The target was the UPF0434 protein R2A130_2067 from Ahrensia sp. R2A130: MASPKEVAKKKKAVPSVGHSAHAMRGEAPSLSVKMLELLVCPRSHGSLVYDETAQELTCKRSLLAYPVRDGVPILLESEARAIED

The starting design was an 87-residue minibinder: SEIEELKELYNAIKEIREYVKNGDYEKARKLVEEVREKYGKSKSFIAFFIYYQVERGLEMFSGEKFIELLDNLLTMGEAYIEMLKSQ

Predicted complex (target, then binder):
């Protein structure tokens, strides 16, 4: 049953015996409310709302959702998803 | 000092942008590495956040998209610094 996995580029062995509670995310910043007030949508210059569950920053003015990766917003229109209201 | 740190970072980003526009990708990569060493552990979350966008942008995008990323970062930084000065 050898099925061709798509691009499973994550062949890295996962050290699942975790003592590393902070190793993977200790350096990654978390988005605070104060930081969100400083970020603006690059398209509309409007405010962004952080959806921590979806890991996205949404702008209701432009109806775009920007991805957040590793705790860092990627504020590029080419990376954003259109949202339906 | 946080404002001065941000100004130094934005000057480096402007240089990176010029190298990319001139096709000097080796010099651009070298300067990004210097920025990482200086700001990759910055206690200013804003400075670290901006540097991280530059590093991720270099890995994920090239050409016009990378320049667009840098332009967006420079614009937000200028507005942020002006806001701090006006308070």
């Amino acid at each position: 049953m050898a099925s061709p996995k798509e691009v499973a580029k994550k062949k890295k062995a996962v050290p699942s015996v975790g003592h590393s509670a902070h190793a993977m995310r200790g350096e990654a910043p978390s988005l605070s409310v104060k930081m969100l007030e400083l970020l603006v949508c690059p398209r509309s210059h409007g405010s962004l709302v952080y959806d921590e569950t979806a890991q996205e920053l949404t702008c209701k003015r432009s109806l775009l959702a920007y991805p957040v990766r590793d705790g860092v917003p990627i504020l590029l229109e080419s990376e954003a998803r259109a949202i339906e209201d | 000092s946080e404002i001065e740190e941000l100004k130094e970072l934005y000057n480096a980003i402007k240089e990176i942008r010029e190298y990319v526009k001139n096709g000097d990708y080796e010099k651009a990569r070298k300067l990004v590495e210097e920025v990482r060493e200086k700001y990759g552990k910055s206690k200013s979350f804003i400075a670290f956040f901006i540097y991280y966008q530059v590093e991720r942008g270099l890995e994920m995008f090239s050409g016009e998209k990378f320049i667009e990323l840098l332009d967006n970062l420079l614009t937000m930084g200028e507005a942020y610094i002006e806001m701090l000065k006006s308070q």

Let's look at the site. The binder's third helix laid F45, I46 and F49 against a hydrophobic patch that included target M35, L38 and L39, while its fourth helix reached target L38, V40, L75 and L76. Every structure and binding outcome here is a computer prediction, not a measurement.

We begin with F49L, Y52E and R56W, a mutant that ranked lower than the start and could not be placed reliably on the target. F49 had lain against target L39 and P73, and Y52 against target V72. Giving up both rings, one for a charge, probably cost hydrophobic contact.

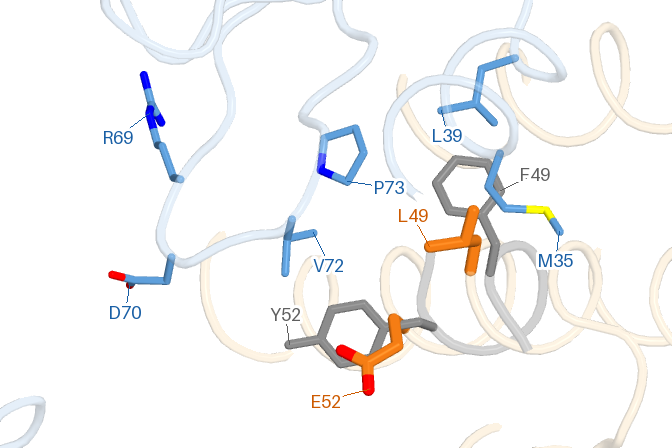
F49L and Y52E near target L39, V72 and P73, with old side chains gray, new ones orange and target residues blue. In every panel, a dashed line is a polar contact in that particular model; the text follows the consensus of the predictions, so the two can differ.

With F48R, Y52Q and F61L, computed binding went down. The original rings had touched target P29, V72 and L76, respectively. The mutant's placement was uncertain, so what the replacements did is unclear.

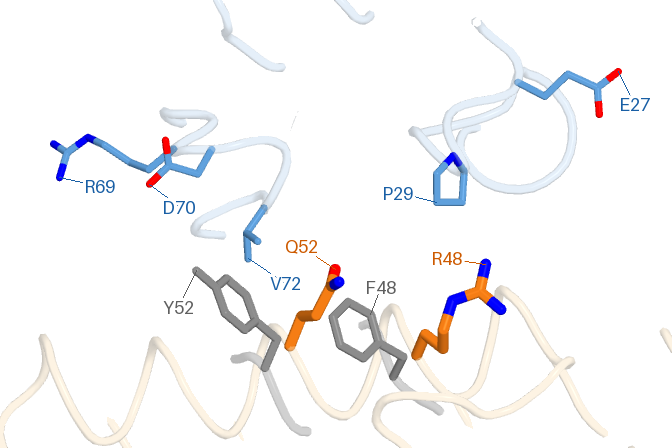
Y52Q and F48R near target P29 and V72.

Y52W with L69K was predicted to bind worse, again with no dependable arrangement. Tryptophan may have been too bulky beside target V72, or lysine a poor substitute for the leucine against target L76.

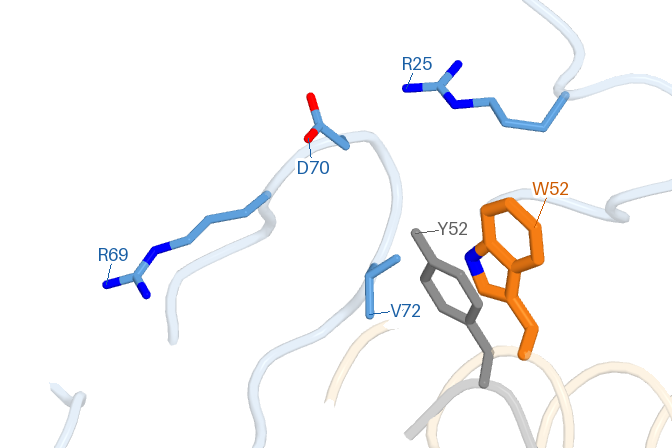
Y52W near target R25 and V72.

Next came Y52F and T75S, which ranked far higher and became the current lead. The binder shifted, and F52 touched target A28 as well as V72. Where T75 had made no lasting contact, S75 hydrogen-bonded to target H45 and the backbone of target P42. Losing the tyrosine hydroxyl may have suited a nonpolar surface, and losing the threonine methyl may have let the helix approach, but the two edits share the credit.

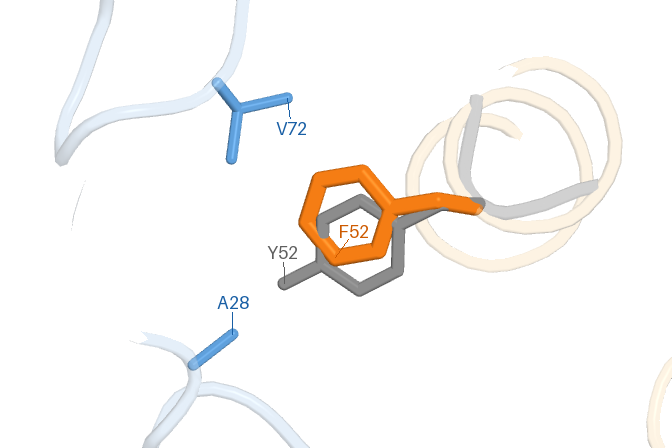
Y52F with target A28 and V72, the old binder overlaid on the new pose.

F48N with K65H sent computed binding sharply down and left the docking uncertain. F48 had no stable contact in the current lead, but K65 lay against target L76 and formed a salt bridge with target E79. Histidine, shorter and mostly neutral, would be unlikely to preserve that pairing.

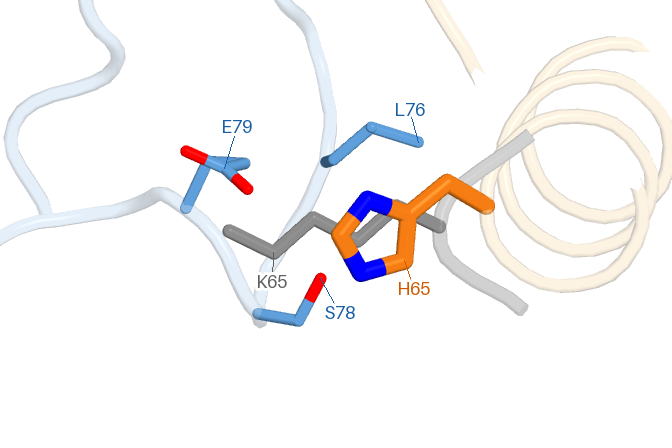
K65H near target L76, S78 and E79.

F45L, on its own, was predicted to bind better and was kept. Leucine retained the contacts with target M35 and L38 and added target K34. The binder moved, bringing F49 onto target M35, so a smaller hydrophobic side chain apparently fitted better against this target helix.

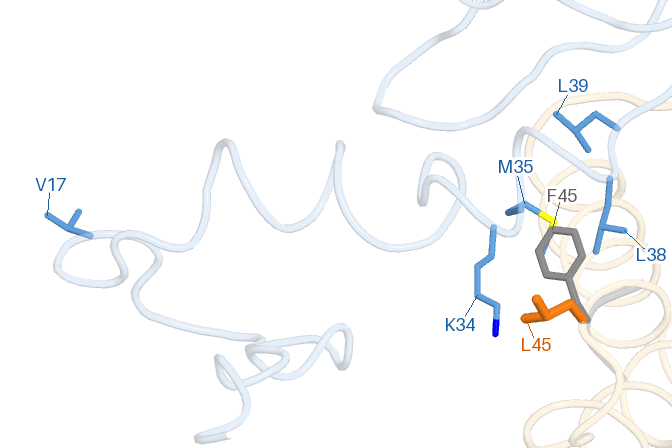
F45L beside target K34, M35 and L38.

The mutant carrying F52V and L69T ranked far lower, and its position could not be trusted. Both edits shortened side chains that had covered hydrophobic residues, target V72 and L76, and the replacements may not have reached them.

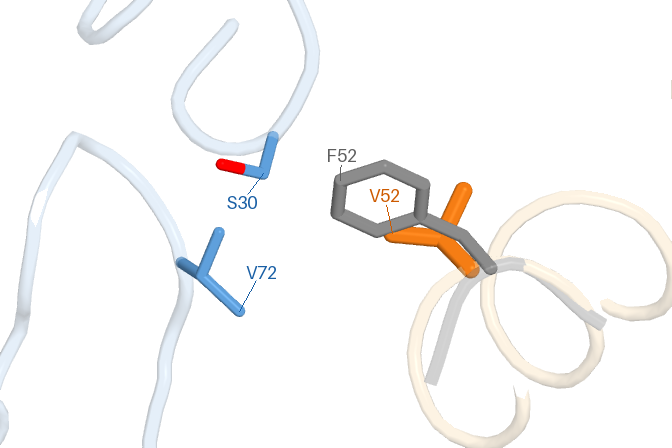
F52V near target S30 and V72, overlaid on the earlier design's pose.

For R56K, F61I and Y80H, computed binding fell a long way. K56 still touched target V72, and H80 kept the hydrogen bond to the backbone of target L38. But I61 only grazed target L76, whereas F61 had covered target I74 and L76. The binder also shifted, and S75 lost its bond to target P42, which may have compounded the damage.

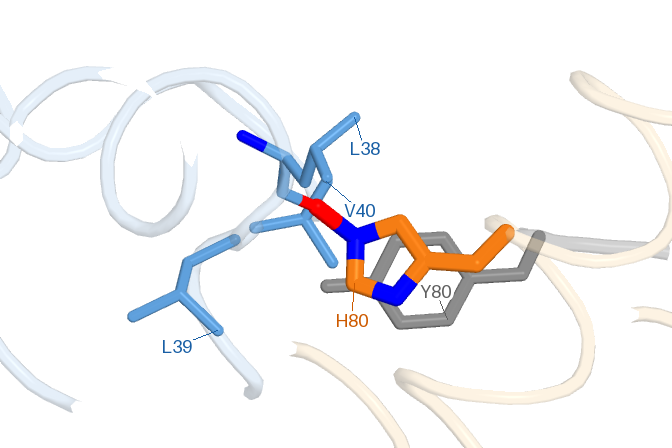
Y80H beside target L38, L39 and V40.

F48V with N72S ranked higher and became the current lead. Position 48 moved from target M35 to P29. S72 kept asparagine's contact with target P42 and its bond to the backbone of target L75, but dropped the bond to target E77. Binder K65 gained a hydrogen bond to target S78. These exchanges don't clearly explain the improvement.

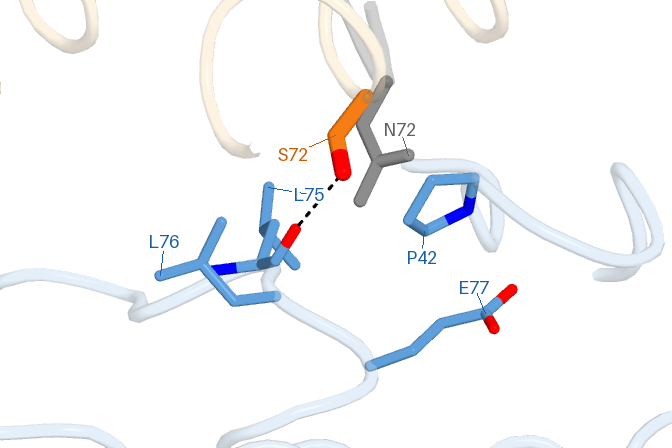
N72S among target P42, L75, L76 and E77.

F52I, F61Q and Y80L together were predicted to bind much worse, with no credible docking. The edits removed rings from target P29, from I74 and L76, and from L38 and V40, so any of those sites could have been responsible.

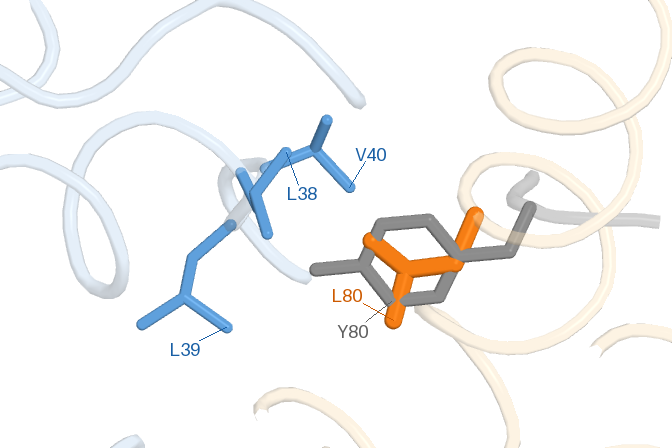
Y80L near target L38, L39 and V40.

Then came F52E, R56M and L69V, and computed binding declined. M56 and V69 still reached target V72 and L76, but E52 left target P29 and only brushed S30. A carboxylate was probably a poor match for the surface the ring had covered. Binder E68 also lost contact with target L76 and the backbone of target S78.

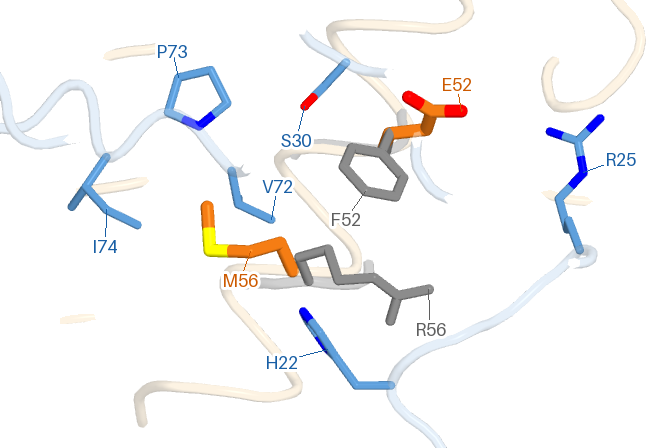
R56M and F52E near target S30 and V72, the old binder overlaid on the new pose.

M60E, S75R and Y80N gave a mutant that ranked lower. Glutamate gave up methionine's contact with target I74. R75 kept the bonds involving backbone but lost serine's additional bond to target H45, and N80 no longer packed against target L38 and V40. The losses were spread across the interface.

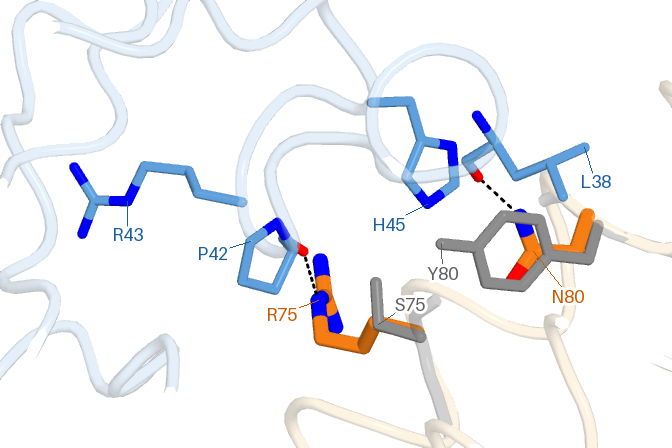
S75R and Y80N near target L38, P42 and H45, the old binder overlaid on the new pose.

With F49D, M76E and Y80M, computed binding dropped steeply and no reliable complex emerged. F49 had nestled among target M35, L39, P73 and L75, and M76 against target V40, P42 and L75. Burying acids in these greasy surroundings would be expected to cost a great deal.

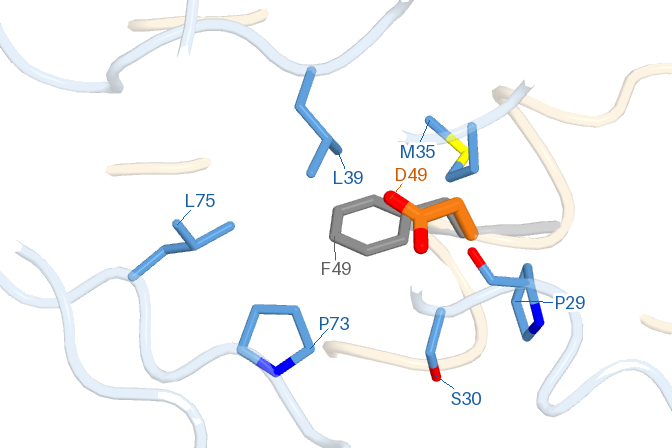
F49D near target M35, L39, P73 and L75, overlaid on the earlier design's pose.

V48T with S75A ranked far lower. T48 lost valine's contact with target P29. Alanine, lacking a hydroxyl, made none of serine's hydrogen bonds to target P42 and H45, and binder M76 and Y80 lost contacts too. This suggests that serine helped seat the fourth helix, though the edit was not tested alone.

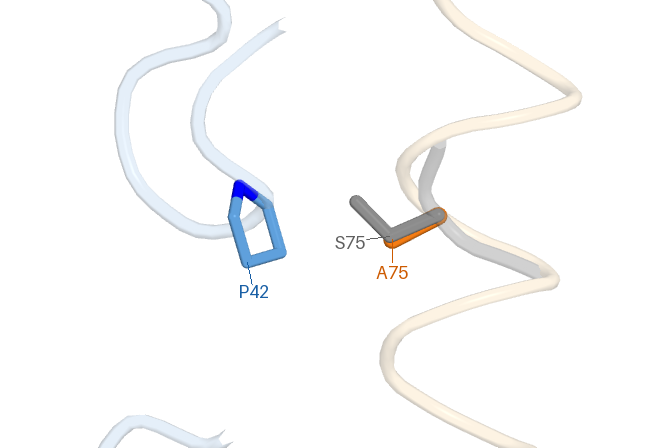
S75A beside target P42, the old binder overlaid on the new pose.

The single edit A79G was predicted to bind worse. Alanine's methyl had rested on target H45, which glycine scarcely reached, and binder M76 lost target L75. Even this small side chain seemed to matter, perhaps also because glycine destabilizes helices.

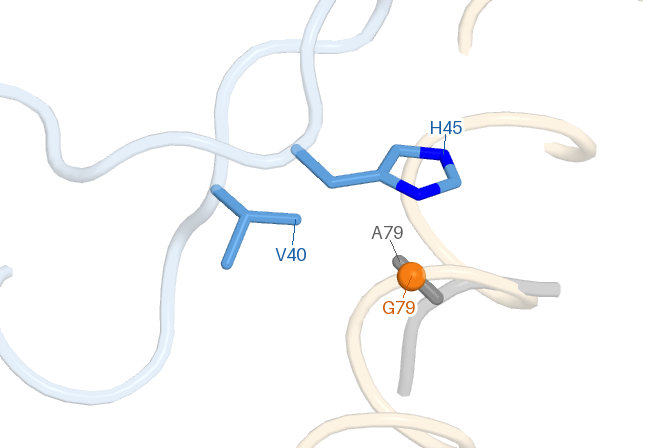
A79G near target V40 and H45, the old binder overlaid on the new pose.

With G77V, Y80A and M83R, computed binding went up, giving a new current lead. Position 77 stayed off the target, and A80 surrendered tyrosine's contacts with target L38 and V40. However, R83 hydrogen-bonded to the backbone of target E37, where methionine had merely grazed target V40. That bond, or a firmer helix without glycine, may have compensated. Tyrosine 80 was dispensable in this combination, which cautions against blaming it for earlier losses.

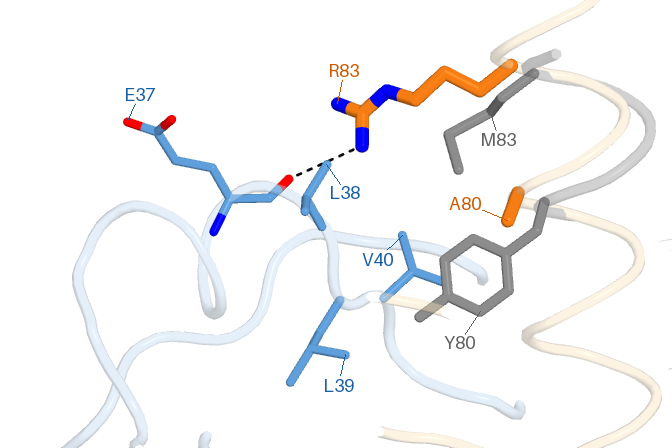
Y80A and M83R near target E37, L38 and V40.

E55D with S62G ranked about the same, so the current lead stayed. D55 formed a salt bridge with target R25, where glutamate had made no lasting contact, and position 62 remained off the target. An exposed ion pair may gain little over contact with water.

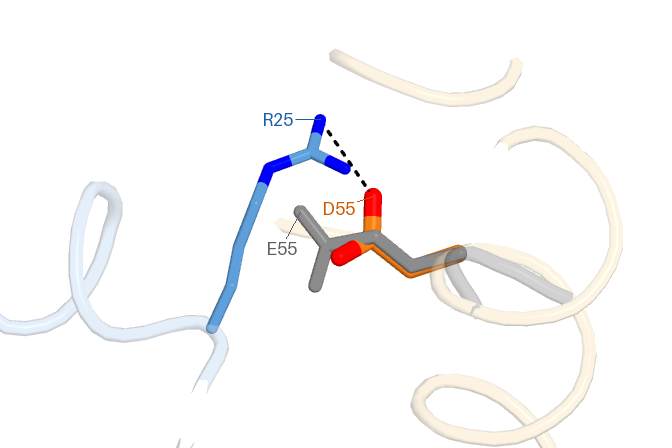
E55D beside target R25.

The best design overall carried F45L, F48V, Y52F, N72S, T75S, G77V, Y80A and M83R. It ranked far higher than the start, with a confidently predicted interface: SEIEELKELYNAIKEIREYVKNGDYEKARKLVEEVREKYGKSKSLIAVFIYFQVERGLEMFSGEKFIELLDSLLSMVEAAIERLKSQ

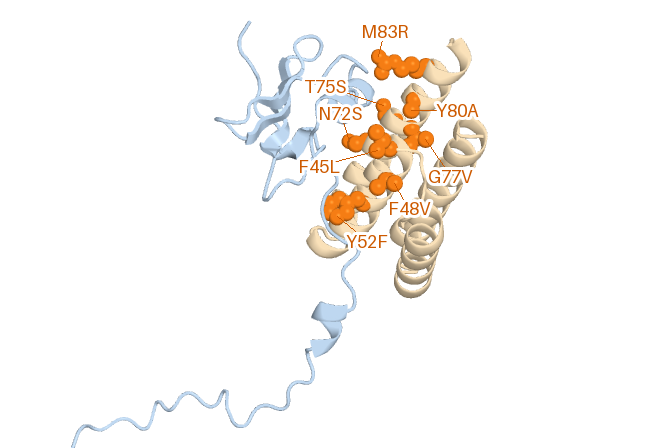
The final complex, with the target pale blue, the binder pale orange and side chains differing from the start as orange spheres.

So what does this target want? The predictions favor a hydrophobic core, with binder F49 against target M35, L39, P73 and L75, and M76 against target V40, P42 and L75. Around it, they favor leucine at binder position 45 and phenylalanine at 52, with M60, F61 and L69 covering target I74 and L76. Near target P42 and H45, they favor small residues: serine at 72 and 75 for hydrogen bonds, and alanine at 79 for packing.

Polar contacts completed the modelled interface, with binder Q53 bonding to the backbone of target P73, K65 to target E79, E68 to target S78 and R83 to the backbone of target E37. The predictions argue against charges on the hydrophobic patches, trimming the rings at 52 and 61, losing the hydroxyl at 75, and glycine at 79. Most of those warnings came from combined edits, so they are less certain than the single-edit lessons at 45 and 79.